Side-chain substitutions in a nanobody modelled against a CoA-binding protein

The starting design was a nanobody that sat across helices and loops of a CoA-binding protein from Bacteroidota, using all three complementarity-determining regions (CDRs) and part of its framework. All structures and binding outcomes here were predicted computationally, and none was measured.

Target sequence: MKNTLIVGATPNEDRYANKAAKRLVDAGHTIIPFGIKKGIVCGKKIINLWENFQDIHTVTLYVGPGRQKEYIKKIIEIKPERVIFNPGTENPDFKLQLEKAGIAYEESCTLVLLSLNKY

Starting nanobody: QVQLQESGGGLVQPGGSLTLSCAASGYIPNIYIVGWFRQAPGKENEGVAAIDVKKGQATYADSVKGRFTISRDNAKDTVYLRMNSLKPEDTAIYYCASMNKDYRPPYFFDYWGQGTQVTVSS

Predicted starting complex, target first:
């Protein structure tokens, strides 16, 4: 079980972030949906203000590099085991900062990892 | 609109090899991931392998790792699944599918092919 912070969560079921949340829960993982959109994801209200999230194993990014700027330091401070850059979210500066902090990362699709049982 | 067409399926003996092709046609600037899935009779659809067509990074299900190789030929807009050491358990309809950029409201694997049958039996 890998407790997962979803950055860029959305109640819109057509979006990859929403599909990933459902697949994470179906695979037995807990999720924390975070983002600017209001709504419910997998029975949980989307958190709209950053918190000191506890016991986060994985941070999965569904926001582009520009929006990532305000979260880089905050994500490093919660010290996840890994950060996943989903397609279109890759950020060389963020990756460099993760390397300096000793936090693992990968440029992968969360849905592909789940579909292949490699999450 | 992108269209995907699988080919290369057939009947093969245990231990044999096949290579499946997934040819993309139409306008495809947004394809990021191509995946292979399979569905055996009476079973749920399962993921087999996927490739990031931009970066070339491949990922495999444990059941096929070491036996199957996914690759791409971007000049031909084609993705291949080379299947070696085939077993009766690999018998299924094999589908390719593609994923588009997340910043547009896309579906999980937006485009699917029609499927190609692979049968492994003596």
């Amino acid at each position: 079980m890998k407790n997962t912070l979803i950055v860029g969560a959305t109640p819109n079921e057509d979006r990859y972030a929403n599909k990933a949340a459902k697949r994470l829960v179906d695979a037995g993982h807990t999720i924390i949906p975070f983002g600017i959109k209001k709504g419910i994801v997998c029975g949980k209200k989307i958190i709209n203000l950053w918190e000191n999230f506890q016991d986060i194993h994985t941070v999965t990014l569904y926001v582009g590099p520009g929006r990532q700027k305000e979260y880089i330091k905050k994500i490093i401070e919660i010290k996840p085991e890994r950060v996943i850059f989903n397609p279109g979210t890759e950020n060389p500066d963020f990756k460099l900062q993760l390397e300096k902090a000793g936090i693992a990362y990968e440029e992968s699709c969360t849905l592909v990892l789940l579909s292949l049982n490699k999450y | 609109q992108v269209q995907l067409q699988e080919s290369g399926g057939g009947l093969v003996q245990p231990g044999g090899s096949l290579t499946l092709s997934c040819a993309a046609s139409g306008y495809i600037p947004n394809i990021y991931i191509v995946g292979w899935f399979r569905q055996a009779p009476g079973k749920e659809n399962e993921g087999v392998a996927a490739i990031d067509v931009k970066k070339g990074q491949a990922t495999y299900a444990d059941s096929v790792k070491g036996r199957f190789t996914i690759s791409r030929d971007n000049a031909k807009d084609t993705v291949y699944l080379r299947m070696n050491s085939l077993k009766p358990e690999d018998t299924a309809i094999y589908y390719c599918a593609s994923m588009n950029k997340d910043y547009r409201p896309p579906y999980f694997f937006d485009y699917w092919g029609q499927g190609t049958q692979v049968t492994v039996s003596s």

Residues are numbered sequentially along each chain, without an antibody scheme. Binder Ile33, Ala50 and Phe109 gathered around target Val112, while CDR3 met target Tyr16 through Met99, Asn100 and Asp110. Salt bridges joined binder Lys55 to target Glu90 and Glu107, and binder Asp62 to target Lys118. Each candidate was made from the best design so far, called the parent sequence. Substituted residues always belong to the binder, and their contact partners to the target.

The first candidate had glycine in place of Ala50, a CDR2 residue resting on Val112. It scored far below the parent sequence and could not be placed confidently on the target. Losing the methyl group may have left a cavity or loosened the backbone.

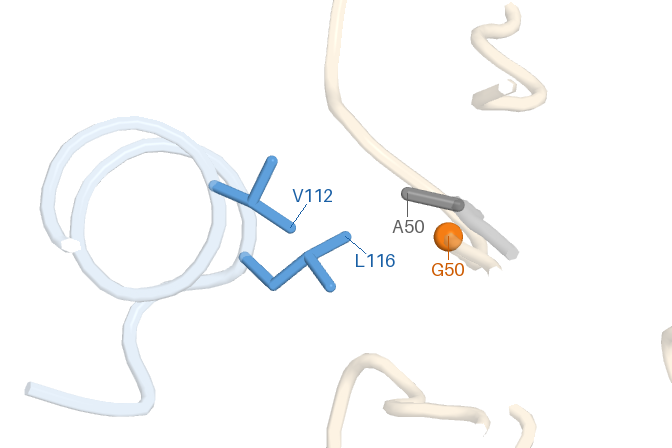
Glycine in place of Ala50 near target Val112 and Leu116, with the old residue gray, the new one orange and the target blue. These views use one predicted model apiece and draw its polar contacts as dashes; the text counts only contacts that most of the models share.

The next put isoleucine in place of Tyr32, serine in place of Gln57, tyrosine in place of Asp102 and alanine in place of Asp110. Tyr32 had lain against Pro87, Gln57 had grazed Glu107 and Ser108, and Asp102 had brushed Tyr16, to which Asp110 hydrogen-bonded. The set was predicted to be tolerated, ranking about level, and was not kept. Ile32 still met Pro87 and the others made no lasting contact, suggesting that their former interactions were dispensable.

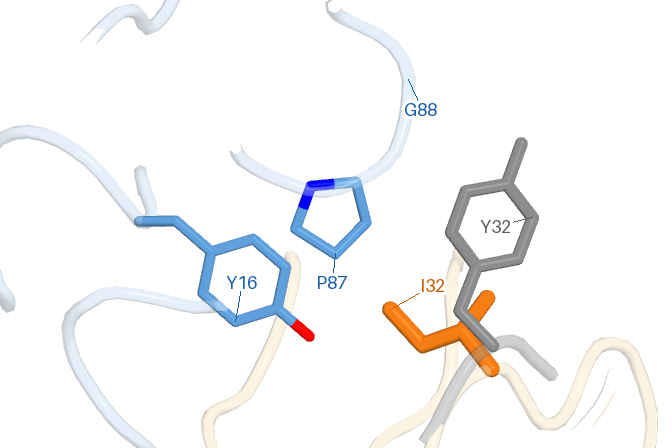
Isoleucine in place of Tyr32, beside target Tyr16, Pro87 and Gly88.

A CDR3 candidate carried isoleucine in place of Met99, glycine in place of both Pro105 and Phe108, and tryptophan in place of Phe109. Met99 had touched Tyr16 and Cys109; Pro105 had skimmed Asp14; Phe108 had covered Arg23, Leu111 and Ser115; and Phe109 had met Val112. It ranked far higher and became the parent sequence. Ile99 stayed on Tyr16, and the glycines made little contact. Trp109 retained Val112 while packing against and hydrogen-bonding to Ser115, which binder Phe37 also reached. The indole, offering both a broad surface and a hydrogen-bond donor, plausibly helped, although no substitution was isolated.

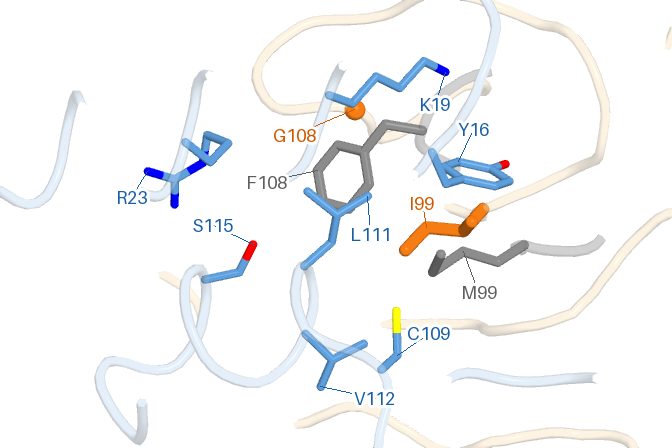
Isoleucine in place of Met99 and glycine in place of Phe108, with target Tyr16, Arg23, Leu111 and Ser115.

Histidine in place of Gln57, then hydrogen-bonded to the Glu107 backbone, was paired with phenylalanine in place of Ile99, which lay on Tyr16. The pair was predicted to weaken binding. His57 lost the bond, and Phe99 additionally reached Cys109, Leu111 and Val112. Binder Ala50 left Val112, so the larger ring may have disturbed existing packing.

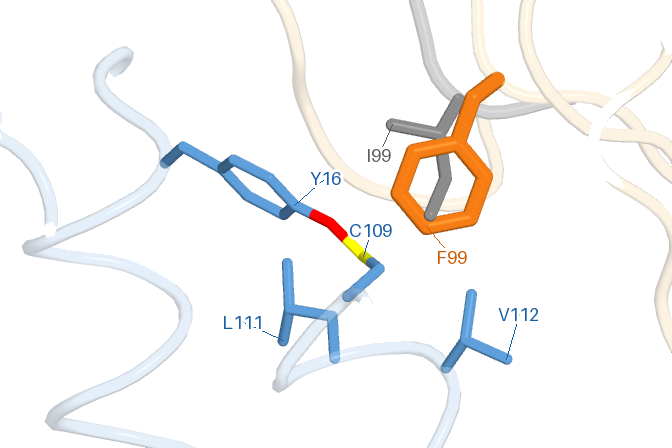
Phenylalanine in place of Ile99, among target Tyr16, Cys109, Leu111 and Val112.

Another candidate had asparagine in place of Tyr107, which leaned on Arg23, and leucine in place of Gly108, which only grazed Tyr16, Lys19 and Leu111. It scored above the parent sequence and replaced it. Leu108 packed against Arg23 and Leu111, the Asn107 backbone hydrogen-bonded to Lys19, and binder Arg104 and Asp110 settled against Arg15 and Tyr16, respectively. Leucine probably restored useful nonpolar cover, though either substitution could have contributed.

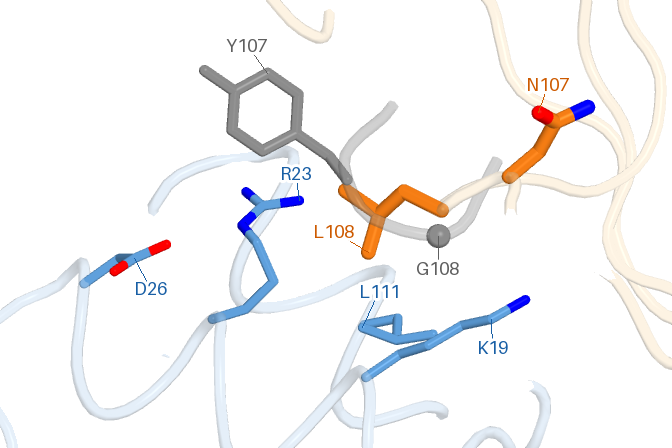
Leucine in place of Gly108 and asparagine in place of Tyr107, with target Lys19, Arg23, Asp26 and Leu111.

Isoleucine in place of Tyr32 was then combined with serine in place of both Lys55 and Gln57, and glycine in place of Leu108. The old residues had touched, in order, Pro87, the two glutamates, Glu107 and Ser108 lightly, and Arg23 and Leu111. The candidate ranked lower. Ile32 kept Pro87, but the serines made no stable contact, and the packing at 108 and the Asn107 bond disappeared. Losing Lys55 or Leu108 seemed the likeliest cause, since the other substitutions had appeared in a tolerated set.

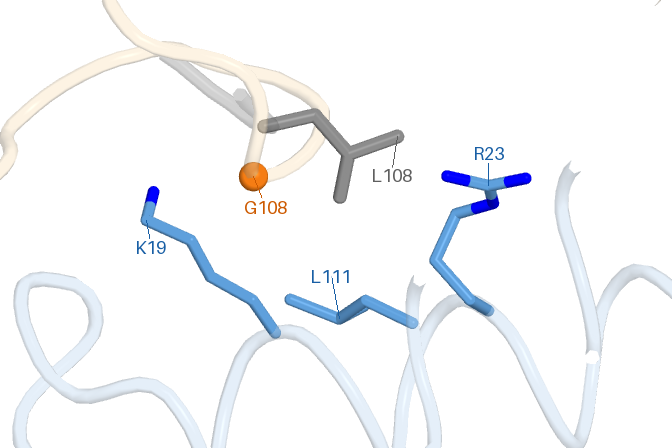
Glycine in place of Leu108, near target Lys19, Arg23 and Leu111.

Serine in place of Gln57 next accompanied glutamate in place of Tyr103. Gln57 had brushed Glu107 and Ser108, and Tyr103 had brushed Asp14, Tyr16 and Lys19. This was predicted to be severely damaging. Ser57 grazed Glu107, while Glu103 lay against Arg15 and Tyr16, forming a salt bridge with the former and a hydrogen bond to the latter's backbone. However, binder Arg104 left Arg15 and Ala50 left Val112, losses that may have outweighed the gains.

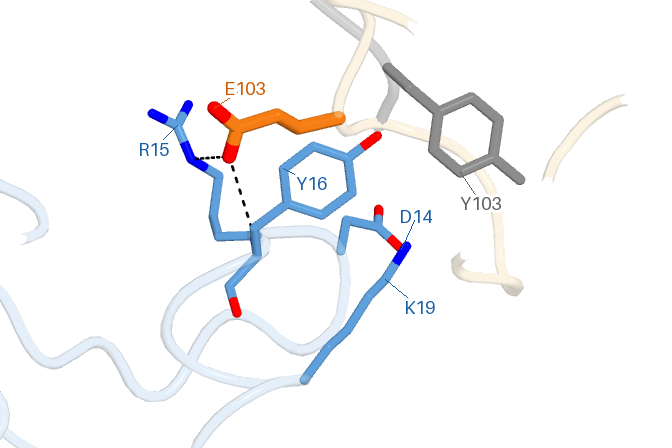
Glutamate in place of Tyr103, with target Asp14, Arg15, Tyr16 and Lys19.

The following candidate had phenylalanine in place of Ile33, which contacted Cys109 and Val112, and isoleucine in place of Gly105, whose backbone hydrogen-bonded to Lys19. It ranked much lower. Those contacts survived and Phe33 added Pro87, but binder Ala50 and Arg104 lost their partners, suggesting that the added bulk displaced neighbours.

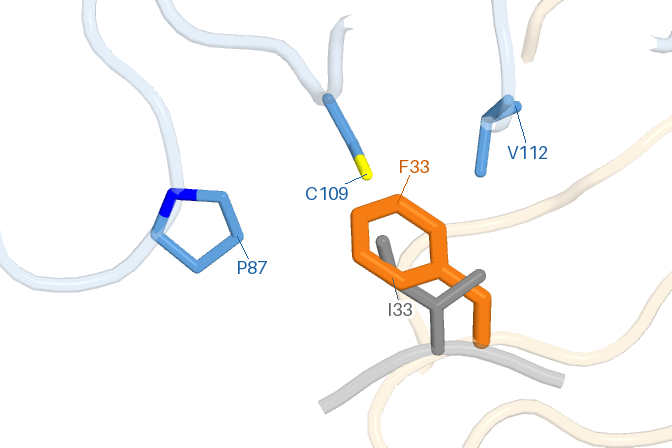
Phenylalanine in place of Ile33, beside target Pro87, Cys109 and Val112.

Glutamate in place of Ile33, on that same nonpolar patch, came with tryptophan in place of Asn107, whose backbone bonded to Lys19. Predicted binding weakened sharply, and no reliable pose emerged. Burying a charge beside Val112 would probably be costly, though the tryptophan may also have interfered.

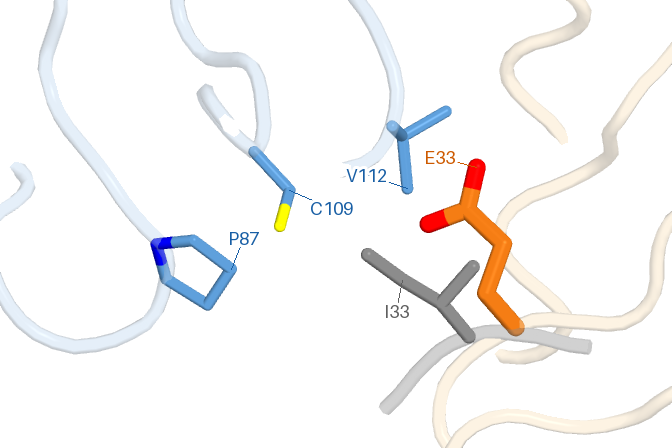
Glutamate in place of Ile33, near target Pro87, Cys109 and Val112.

Lysine in place of Gly105 and threonine in place of Trp109 altered residues that had engaged Lys19, and Val112 and Ser115, respectively. The candidate scored far below the parent sequence. Lys105 skimmed Asp14, Arg15 and Tyr16, and Thr109 held no contact. The nanobody shifted, gaining contacts elsewhere but losing others, including Ala50 with Val112 and the Lys55 bridge to Glu90. Tryptophan may therefore have anchored the pose.

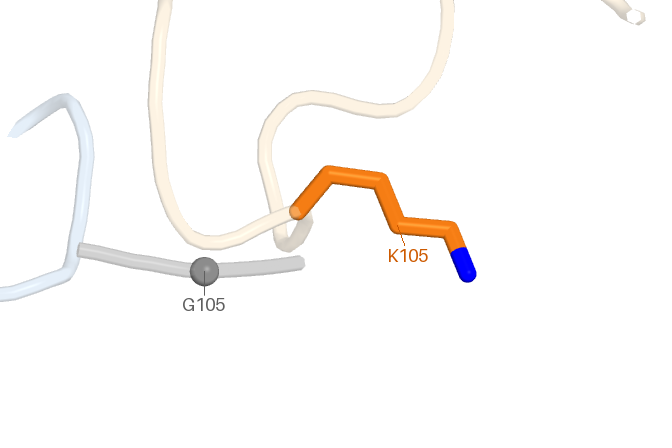
Lysine in place of Gly105, with the old binder laid onto the new pose.

Glycine in place of Arg104 removed a side chain that lay against Arg15 despite their shared positive charge. This alone was predicted to weaken binding greatly. Gly104 merely grazed Asp14 and Lys19, and binder Asp110 stopped packing against Tyr16. Arginines can stack, so the contact may have outweighed the repulsion; glycine may also have slackened the loop.

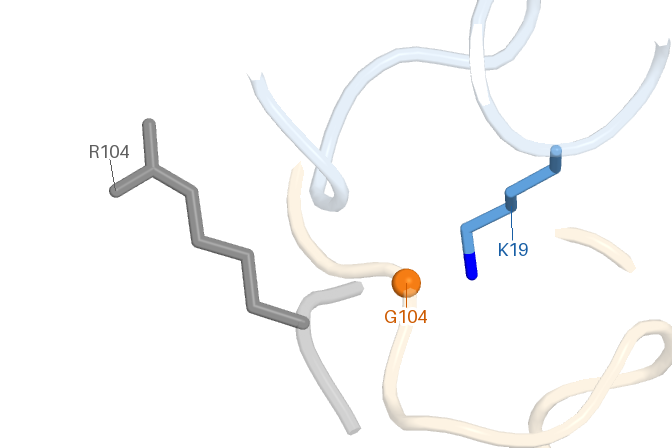
Glycine in place of Arg104 near target Lys19, with the old binder laid onto the new pose.

Tyrosine was then put in place of both Gly105, bonded to Lys19, and Leu108, seated on Arg23 and Leu111. The result ranked far lower. Tyr108 kept both partners, but Tyr105 lost the bond, and binder Arg104 and Asp110 lost their packing, which suggested a distorted loop.

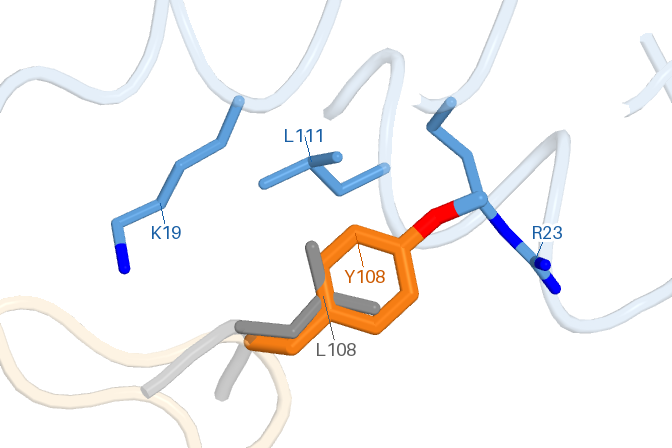
Tyrosine in place of Leu108, with target Lys19, Arg23 and Leu111.

A further candidate had phenylalanine in place of Tyr32, asparagine in place of Ala50, leucine in place of Asn100 and aspartate in place of Pro106. Their respective partners had been Pro87, Val112, Tyr16 through a backbone hydrogen bond, and, faintly, Asp14 and Lys19. The combination was predicted to be highly damaging. Without a dependable pose, contacts could not explain the result.

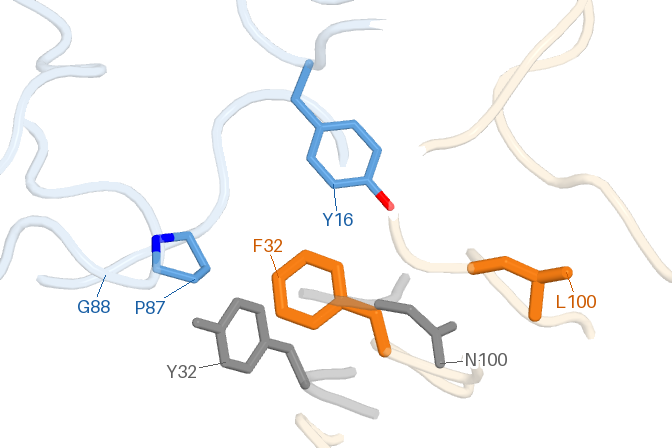
Phenylalanine in place of Tyr32 and leucine in place of Asn100, near target Tyr16, Pro87 and Gly88.

Glutamate in place of Tyr103, which lightly touched Asp14, Tyr16 and Lys19, was also tried alone. It scored far below the parent sequence. Glu103 again engaged Arg15 and Tyr16, while binder Arg104 left Arg15 and Asp110 lost its hydrogen bond. The glutamate thus sufficed for a large decline, perhaps because its salt bridge rearranged CDR3.

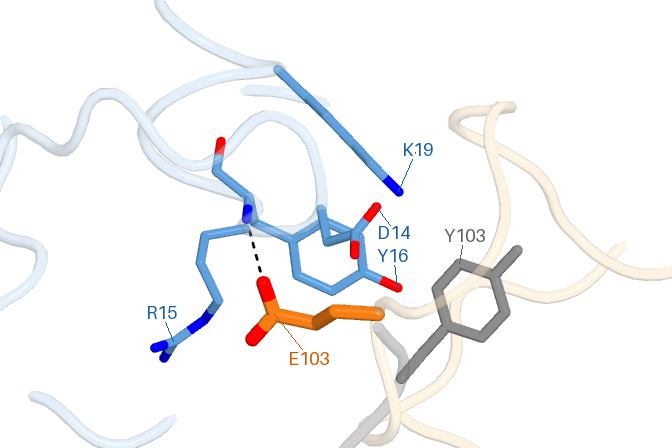
Glutamate in place of Tyr103, beside target Asp14, Arg15, Tyr16 and Lys19.

Valine in place of Ile99, which rested on Tyr16, was combined with serine in place of Gly105, bonded to Lys19. Binding was predicted to weaken markedly. Ser105 kept the bond, but Val99 scarcely reached Tyr16, and binder Phe37 and Ala50 lost their packing. Either the shorter side chain or the loss of glycine's backbone freedom could have been responsible.

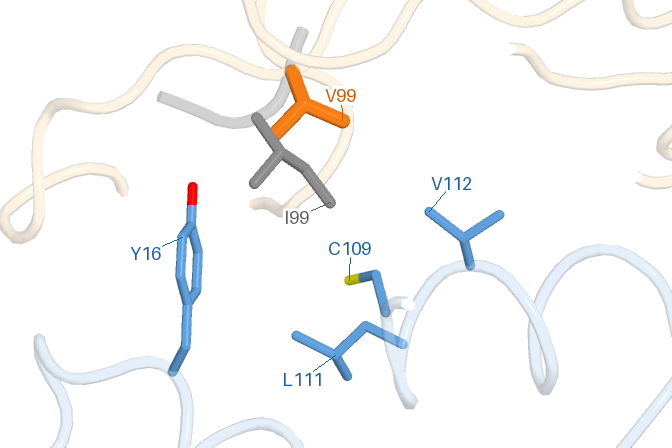
Valine in place of Ile99, among target Tyr16, Cys109, Leu111 and Val112.

Alanine in place of Asp110 removed a side chain that both packed against and hydrogen-bonded to Tyr16. The candidate ranked higher and became the parent sequence. Ala110 only brushed Tyr16, binder Tyr103 now packed against it, and binder Lys65 no longer lay near the like charge of target Lys118. The hydrogen bond may not have repaid the cost of partly burying a carboxylate. Any benefit seemed to depend on context, since the earlier set containing this substitution had ranked level.

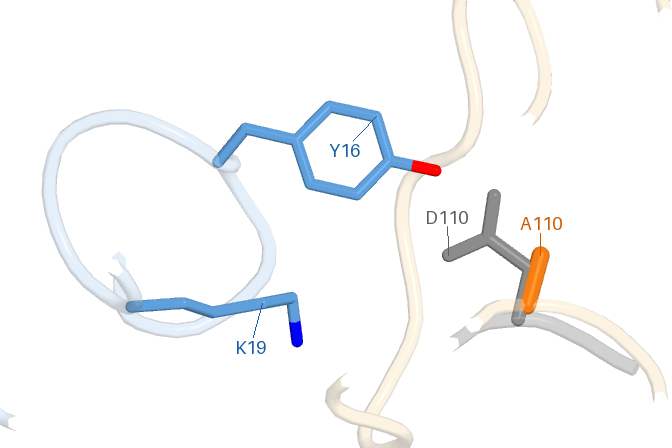
Alanine in place of Asp110, with target Tyr16 and Lys19.

This design was the best overall, ranking far above the start with a confidently predicted interface. It carried forward Ile99, Gly105, Asn107, Leu108, Trp109 and Ala110.

Final nanobody: QVQLQESGGGLVQPGGSLTLSCAASGYIPNIYIVGWFRQAPGKENEGVAAIDVKKGQATYADSVKGRFTISRDNAKDTVYLRMNSLKPEDTAIYYCASINKDYRGPNLWAYWGQGTQVTVSS

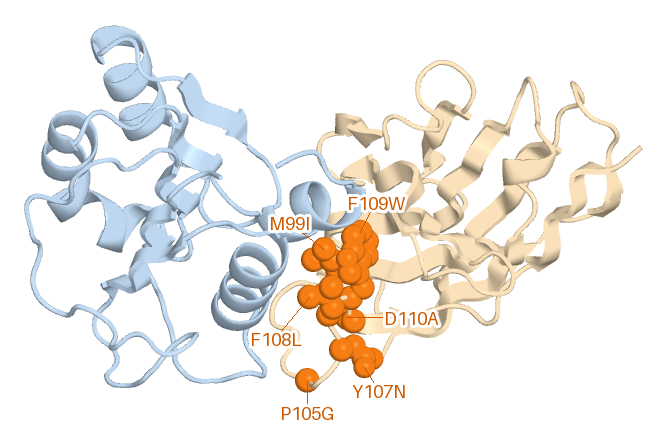
The final complex, with the target pale blue, the binder pale orange and side chains that differ from the start as orange spheres.

The predictions favored close nonpolar packing around target Val112, supplied by binder Ile33, a small Ala50 and a Trp109 that also bonded to Ser115. They favored medium aliphatic side chains at 99 and 108, with isoleucine against target Tyr16 and leucine against Arg23 and Leu111, and the retention of Lys55 beside the target glutamates. Most of these preferences were inferred from combined substitutions; single substitutions supported Ala50, Tyr103, Arg104 and Ala110. The choices to avoid were glycine at 50 or 104 and glutamate at 103, and less certainly a ring or charge at 33, a small residue at 109, or any replacement of Gly105. New contacts were generally not favored when they came at the expense of Ala50 on Val112 or Arg104 on Arg15.